Researcher: What surface does this minibinder cover on its target, the Asp23/Gls24 family envelope stress response protein from Agrococcus?

Target sequence: MTEGQQRVECGGRTSISARSLHAIATRLASEAARTRDSDVSLNLSDDNGLLRAAVRLPLAVAPLGQPVMERAHGIRTAITEGMQRFADRAVSAVDVRFEGVNLPQERRVR

Starting binder: MSEDEFLKAIIAYLKGDPVKFEENDGELYVRLGEDDNNVTFVSLRSLIKIFKQEYDVEGMSEEEILKEFKEFLKELIEQ

Backbone model:
Amino acid sequence: MTEGQQRVECGGRTSISARSLHAIATRLASEAARTRDSDVSLNLSDDNGLLRAAVRLPLAVAPLGQPVMERAHGIRTAITEGMQRFADRAVSAVDVRFEGVNLPQERRVR
Amino acid sequence: MSEDEFLKAIIAYLKGDPVKFEENDGELYVRLGEDDNNVTFVSLRSLIKIFKQEYDVEGMSEEEILKEFKEFLKELIEQ
């Protein structure tokens, strides 16, 4: 429980690689969506010094009453807050594209 | 009704409605939300699968199914 919890206040690293940013954002999206990292396709781009994320992921079967937009909002919030917290990067936009479906078990015919 | 048959019927049934569609890589998506900077897209096939899981379509006529699916879509768009 050391180095991983704190950032050096001065003289420390000031940049995080594109590969690391991508990995962090992917993890944040997959956790918020309750899916595997491998199910998430994420692209990061620069938007005037801010990050823009485009996320593709399967649509999970949700409990009744949880709309798709609430799920998208959750993913958007997780990425925006997480990138600020873990990477010190502001996010200007998160586009979410749901494709495919995560079903618990496909019903067998007959 | 197969997923492909359902998809074709829904597309035809929604023709002329103000539902915004986008085709991407051969799959049709519904655009949700009004914010151009935070756009949400949902595959129409994914919505059909969810709809069939949440509704008892076996006891419904084809016309009733299409009507209920249209209502389902409008509720998603109008959030």

Modeller: It covers an exposed strand edge, the neighbouring helix and some largely hydrophobic loops. The binder's third strand pairs with target Val96 and Phe98, while its second helix lies against target Leu59, Val61 and Val101. Every structure and binding effect here is predicted; none is measured.

Researcher: Each step is compared with the parent sequence, the best design so far. Should I expect E22D, N37G and L76E to boost binding?

Modeller: No, expect essentially no change. On the binder's first strand, Asp22 keeps the salt bridge to target Arg97. Loop residue 37 has only glancing contacts to lose. In the third helix, Glu76 gives up leucine's packing against target Val68, at no apparent net cost.

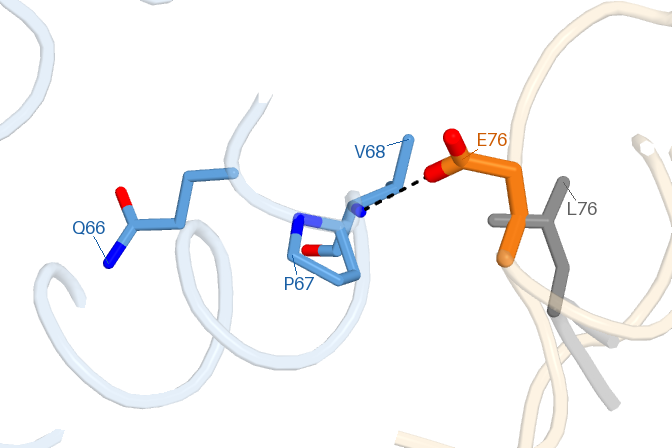
L76E beside target Gln66, Pro67 and Val68, with the old side chain gray, the new one orange and target residues blue. Here and below, any dashes link polar atoms that lie close in one sampled model; the text goes by what most predictions agree on, which may be fewer bonds.

Researcher: Does the I50V variant hold on to the target more tightly?

Modeller: Seemingly not; its predicted grip stays similar. This second-helix side chain still meets target Leu59 and trades Val61 for Val101, so a smaller hydrophobic residue appears adequate.

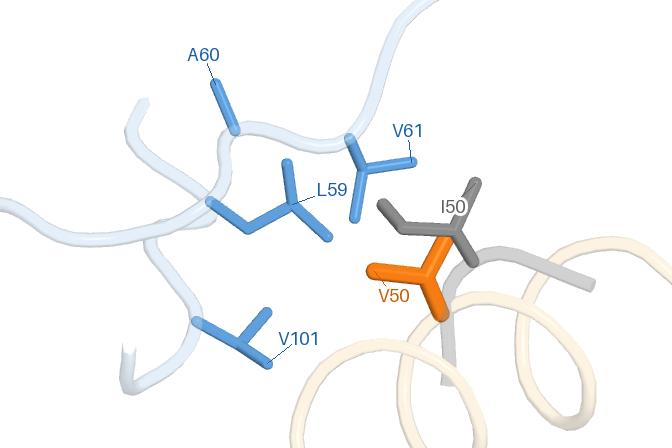
I50V beside target Leu59, Val61 and Val101.

Researcher: Describe the change in predicted affinity resulting from Y29F.

Modeller: Predicted affinity holds steady. Removing this second-strand hydroxyl removes a hydrogen bond to target Glu99, but the ring still rests against Arg97 and Glu99. The bond looks dispensable, though new contacts elsewhere may compensate.

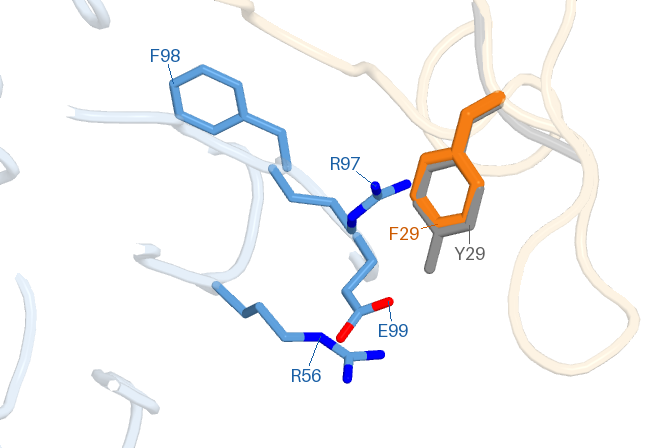
Y29F beside target Arg97 and Glu99.

Researcher: Would S46D with Q53P hurt how this binder sticks?

Modeller: Yes, it's predicted to hurt badly. In the parent sequence, Ser46 hydrogen-bonds to the backbone of target Gly100, and Gln53 touches target Val61. The variant cannot be placed reliably. Proline may disrupt the second helix, or aspartate may sit poorly against the target backbone.

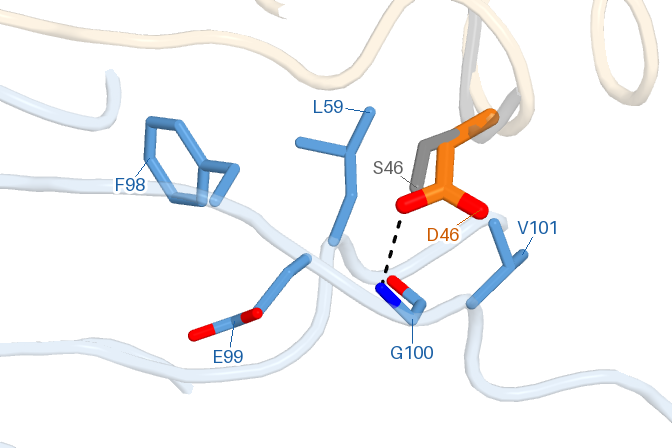
S46D beside target Leu59, Glu99 and Gly100.

Researcher: Does the binder bind better with Y29E, L32F and S43K?

Modeller: No, it is predicted to bind worse. Binder Phe32 and Lys43 preserve their predecessors' contacts. Glu29 forms a salt bridge to target Arg97, but binder Glu22 loses its own, and the ring's packing disappears. Losing that ring is a plausible cause, though it isn't isolated.

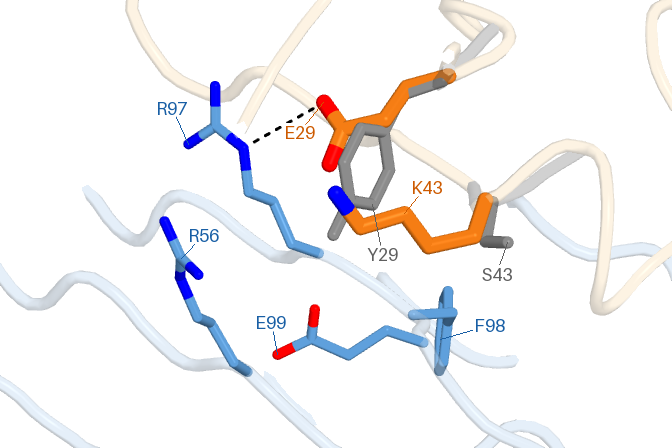
Y29E and S43K beside target Arg97, Phe98 and Glu99.

Researcher: Choose one label for Y29F, L32I and K49L together: beneficial, detrimental, or neutral.

Modeller: Neutral, by prediction. Phe29 keeps a ring against target Arg97, Ile32 in the loop retains target Met69 but not Val68, and Leu49 meets target Val101 as lysine does. Most of the packing survives, which may be why.

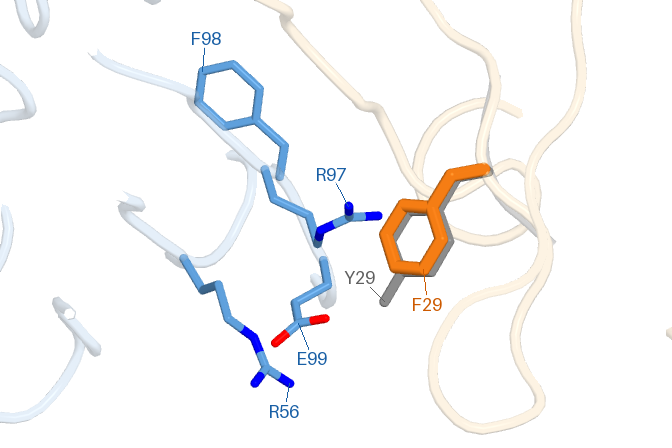
Y29F beside target Arg56, Arg97 and Glu99.

Researcher: Should I expect D25Y with T40W to boost binding?

Modeller: No, expect a steep decline, with no trustworthy bound structure. Binder Asp25 has no stable contact in the parent sequence, whereas third-strand Thr40 nestles among target Met69, Ala72 and Phe98 and hydrogen-bonds to Arg76. Tryptophan is probably too bulky there, although D25Y could contribute.

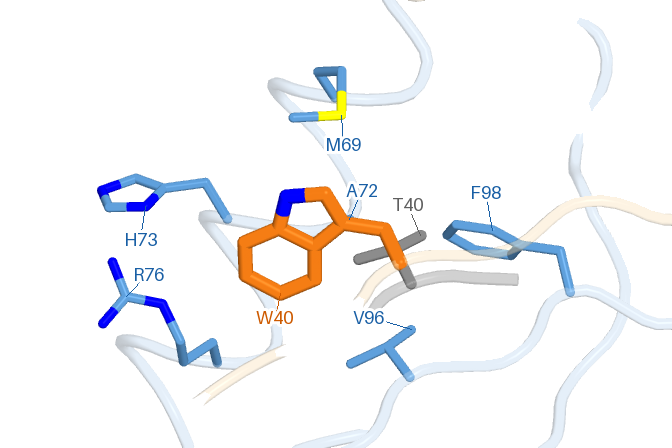
T40W beside target Met69, Ala72, Arg76 and Phe98.

Researcher: Does the Q53W variant hold on more tightly?

Modeller: Seemingly yes; its predicted grip tightens. Glutamine reaches only target Val61, while tryptophan also covers Leu103 and Pro104. Its broad ring likely suits this hydrophobic loop surface. Binder Asp25 also gains a salt bridge to target Arg56. This becomes the parent sequence.

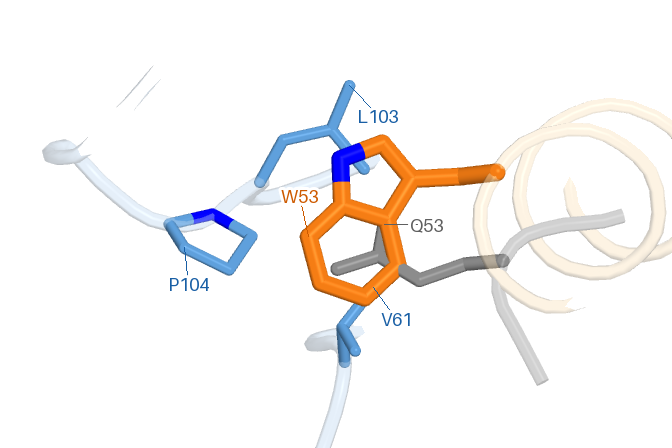
Q53W beside target Val61, Leu103 and Pro104.

Researcher: Describe what E22W, G33K and E54N do to predicted affinity.

Modeller: Predicted affinity falls. Trp22 cannot keep the salt bridge to target Arg97, Asn54 only brushes target Val61 where glutamate lies against it, and position 33 stays peripheral. Two polar links to target Arg56 also vanish, so the cost may be shared.

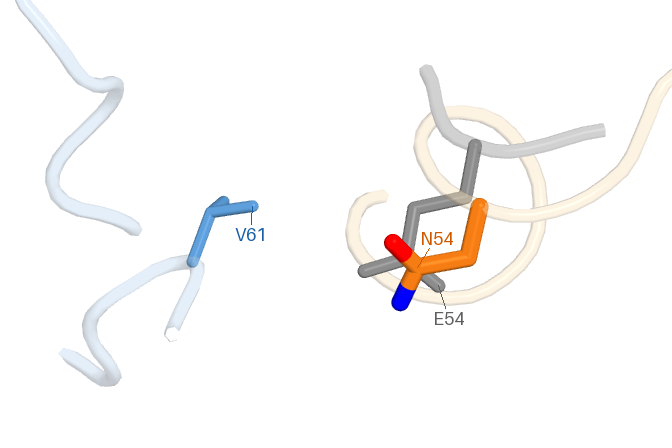
E54N beside target Val61.

Researcher: Would N37K with L76F hurt binding?

Modeller: No, no real effect is predicted. Lys37 loses only fleeting contacts, and Phe76 reaches target Leu59 as well as Val68. Extra hydrophobic contact here brings no evident net reward.

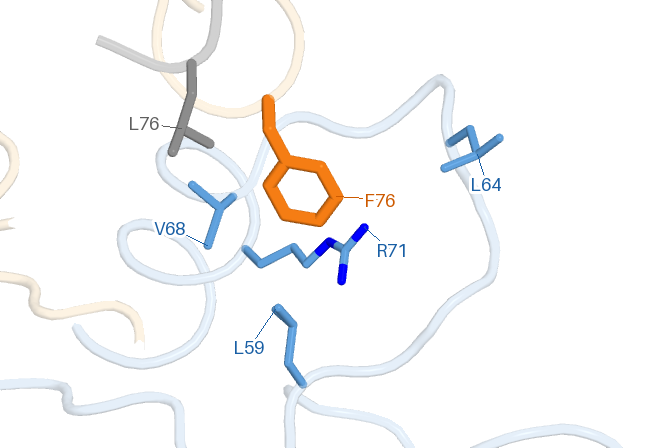
L76F beside target Leu59 and Val68.

Researcher: Does the binder do better with Y29K, V39Y and W53M?

Modeller: No, predicted binding is far worse, and the bound arrangement is uncertain. The step removes the tryptophan covering target Leu103 and Pro104, puts a positive charge near target Arg97, and adds bulk to the pairing strand. Any of these could matter.

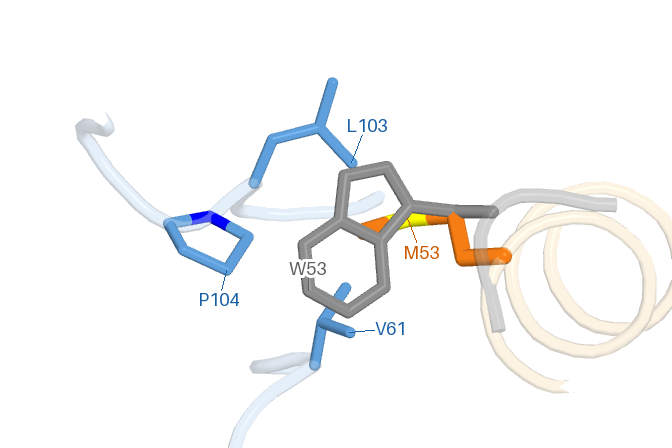
W53M beside target Val61, Leu103 and Pro104.

Researcher: Choose one label for N38Q, V39T and S43N: beneficial, detrimental, or neutral.

Modeller: Beneficial, by prediction, and all three enter the parent sequence. Binder Gln38 and Asn43 keep the existing contacts. Thr39 preserves strand pairing, adds a hydrogen bond to target Asp95 and gains a backbone bond to target Arg76. Threonine offers valine's strand-friendly branching plus a hydroxyl, an appealing explanation, though no variant tests it alone.

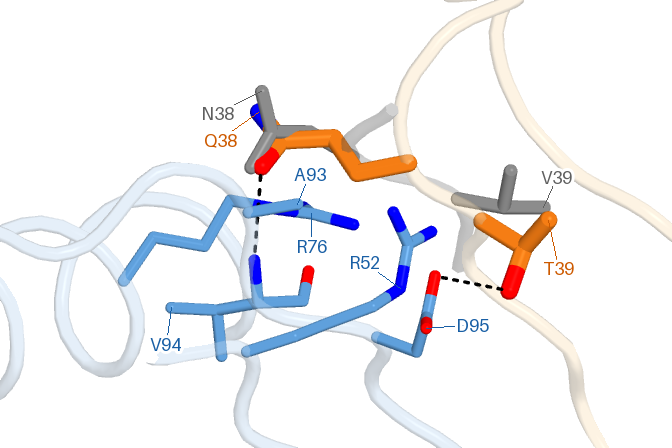
N38Q and V39T beside target Arg76, Val94 and Asp95.

Researcher: Should I expect E54A to boost binding?

Modeller: No, expect a decline. In this parent sequence, second-helix Glu54 forms a salt bridge with target Arg110. Alanine touches target Leu64 instead, apparently a poor exchange.

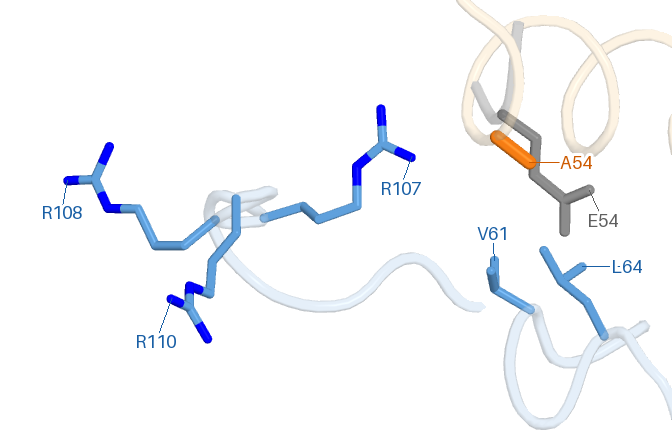
E54A beside target Val61, Leu64 and Arg110.

Researcher: Does the E54R variant hold on more tightly?

Modeller: Seemingly not; its predicted grip loosens. Arginine loses the bridge to target Arg110 and finds no lasting partner. Length alone seems insufficient, and a positive charge may be unwelcome near the target's arginine-rich tail.

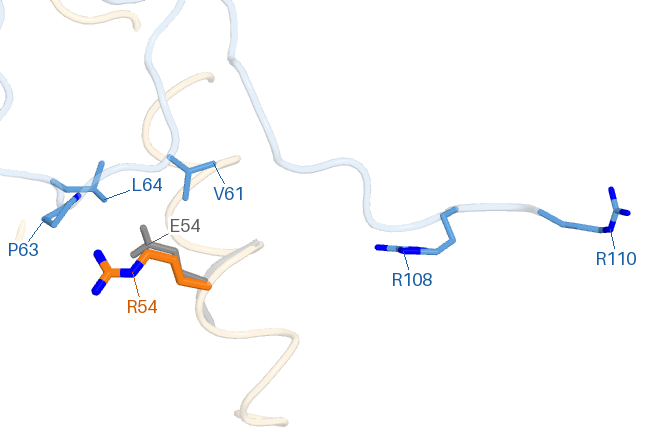
E54R beside target Val61, Arg108 and Arg110.

Researcher: Describe the change in predicted affinity from Q38W, V42L and K52R.

Modeller: Predicted affinity falls sharply. Trp38 still lies against target Arg76 but loses the hydrogen bond to the target's Val94 backbone, and neighbouring binder Asn37 rearranges its contacts. Leu42 adds target Val68, while Arg52 shifts a backbone bond from target Arg107 to Arg108. Crowding around the pairing strand is possible, but the contacts don't clearly explain so large a drop.

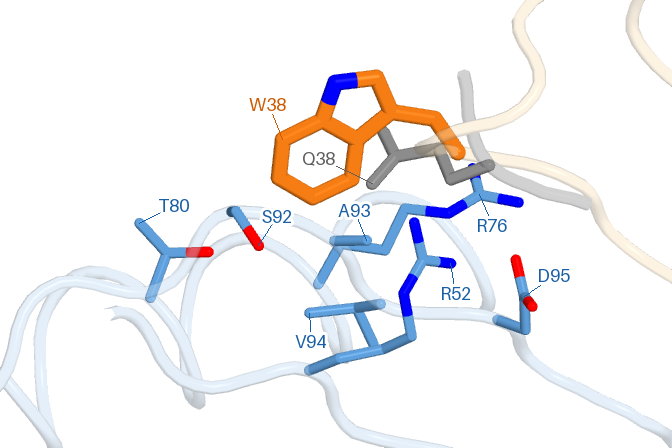
Q38W beside target Arg52, Arg76 and Val94.

Researcher: Would K49R with I77V hurt how the binder sticks?

Modeller: No, it's predicted to help, actually, and both join the parent sequence. Arg49 meets target Val101 just as lysine does, and third-helix position 77 has no stable target contact either way. Elsewhere, binder Gln38 gains a hydrogen bond to target Arg76 and Thr40 regains target Ala72. The substituted residues' own contacts don't explain the gain.

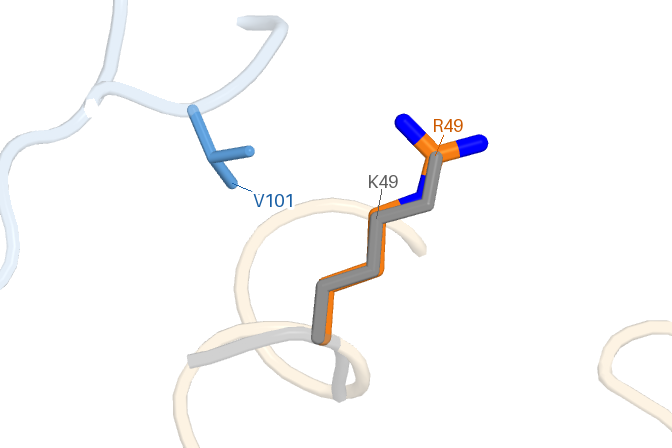
K49R beside target Val101.

Researcher: Does this parent sequence bind better with E54A?

Modeller: No, it is predicted to be far worse. Here Glu54 lies against target Val61, and alanine keeps no lasting contact. Binder Asn24 and Leu76 also lose their partners. This parent sequence shows no bridge to target Arg110, so that bridge alone cannot explain the preference for glutamate.

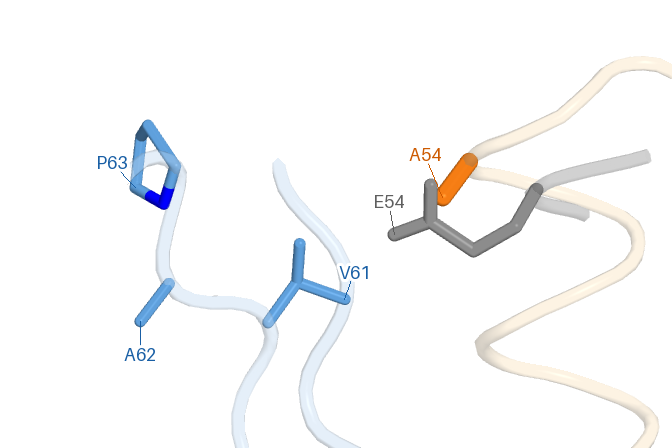
E54A beside target Val61, Ala62 and Pro63.

Researcher: Which design is best overall?

Modeller: The one carrying N38Q, V39T, S43N, K49R, Q53W and I77V. It is predicted to bind far better than the start, with a confidently modelled interface.

Final sequence: MSEDEFLKAIIAYLKGDPVKFEENDGELYVRLGEDDNQTTFVNLRSLIRIFKWEYDVEGMSEEEILKEFKEFLKELVEQ

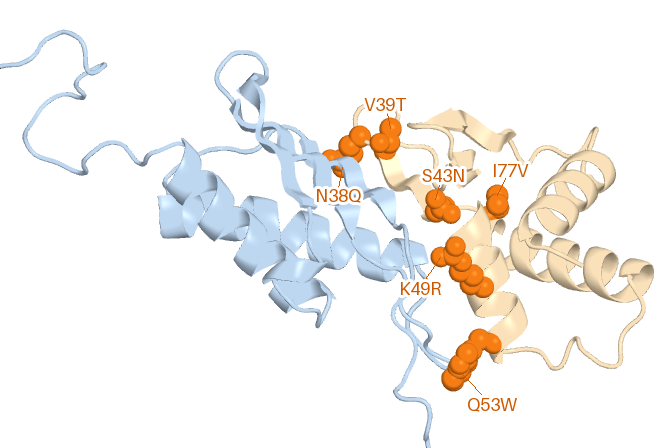
The final complex, with the target pale blue, the binder pale orange and side chains that differ from the start as orange spheres.

Researcher: What does this target want from a binder?

Modeller: The predictions favor a strand at binder positions 39 to 43 whose backbone pairs with target Val96 and Phe98. The best design has compact threonines at 39 and 40, preceded by a glutamine that hydrogen-bonds to target Arg76 and Val94. On the second helix, the clearest preferences are a broad aromatic at 53, covering target Val61, Leu103 and Pro104, and glutamate at 54. Binder position 29 accepts tyrosine or phenylalanine against target Arg97, 50 accepts isoleucine or valine, and 37 and 76 seem tolerant.

The predictions argue against alanine or arginine at 54. With less certainty, because these substitutions come in groups, they also disfavor bulky aromatics at 38 to 40, charges at 29, losing the acid at 22, aspartate at 46 and proline at 53.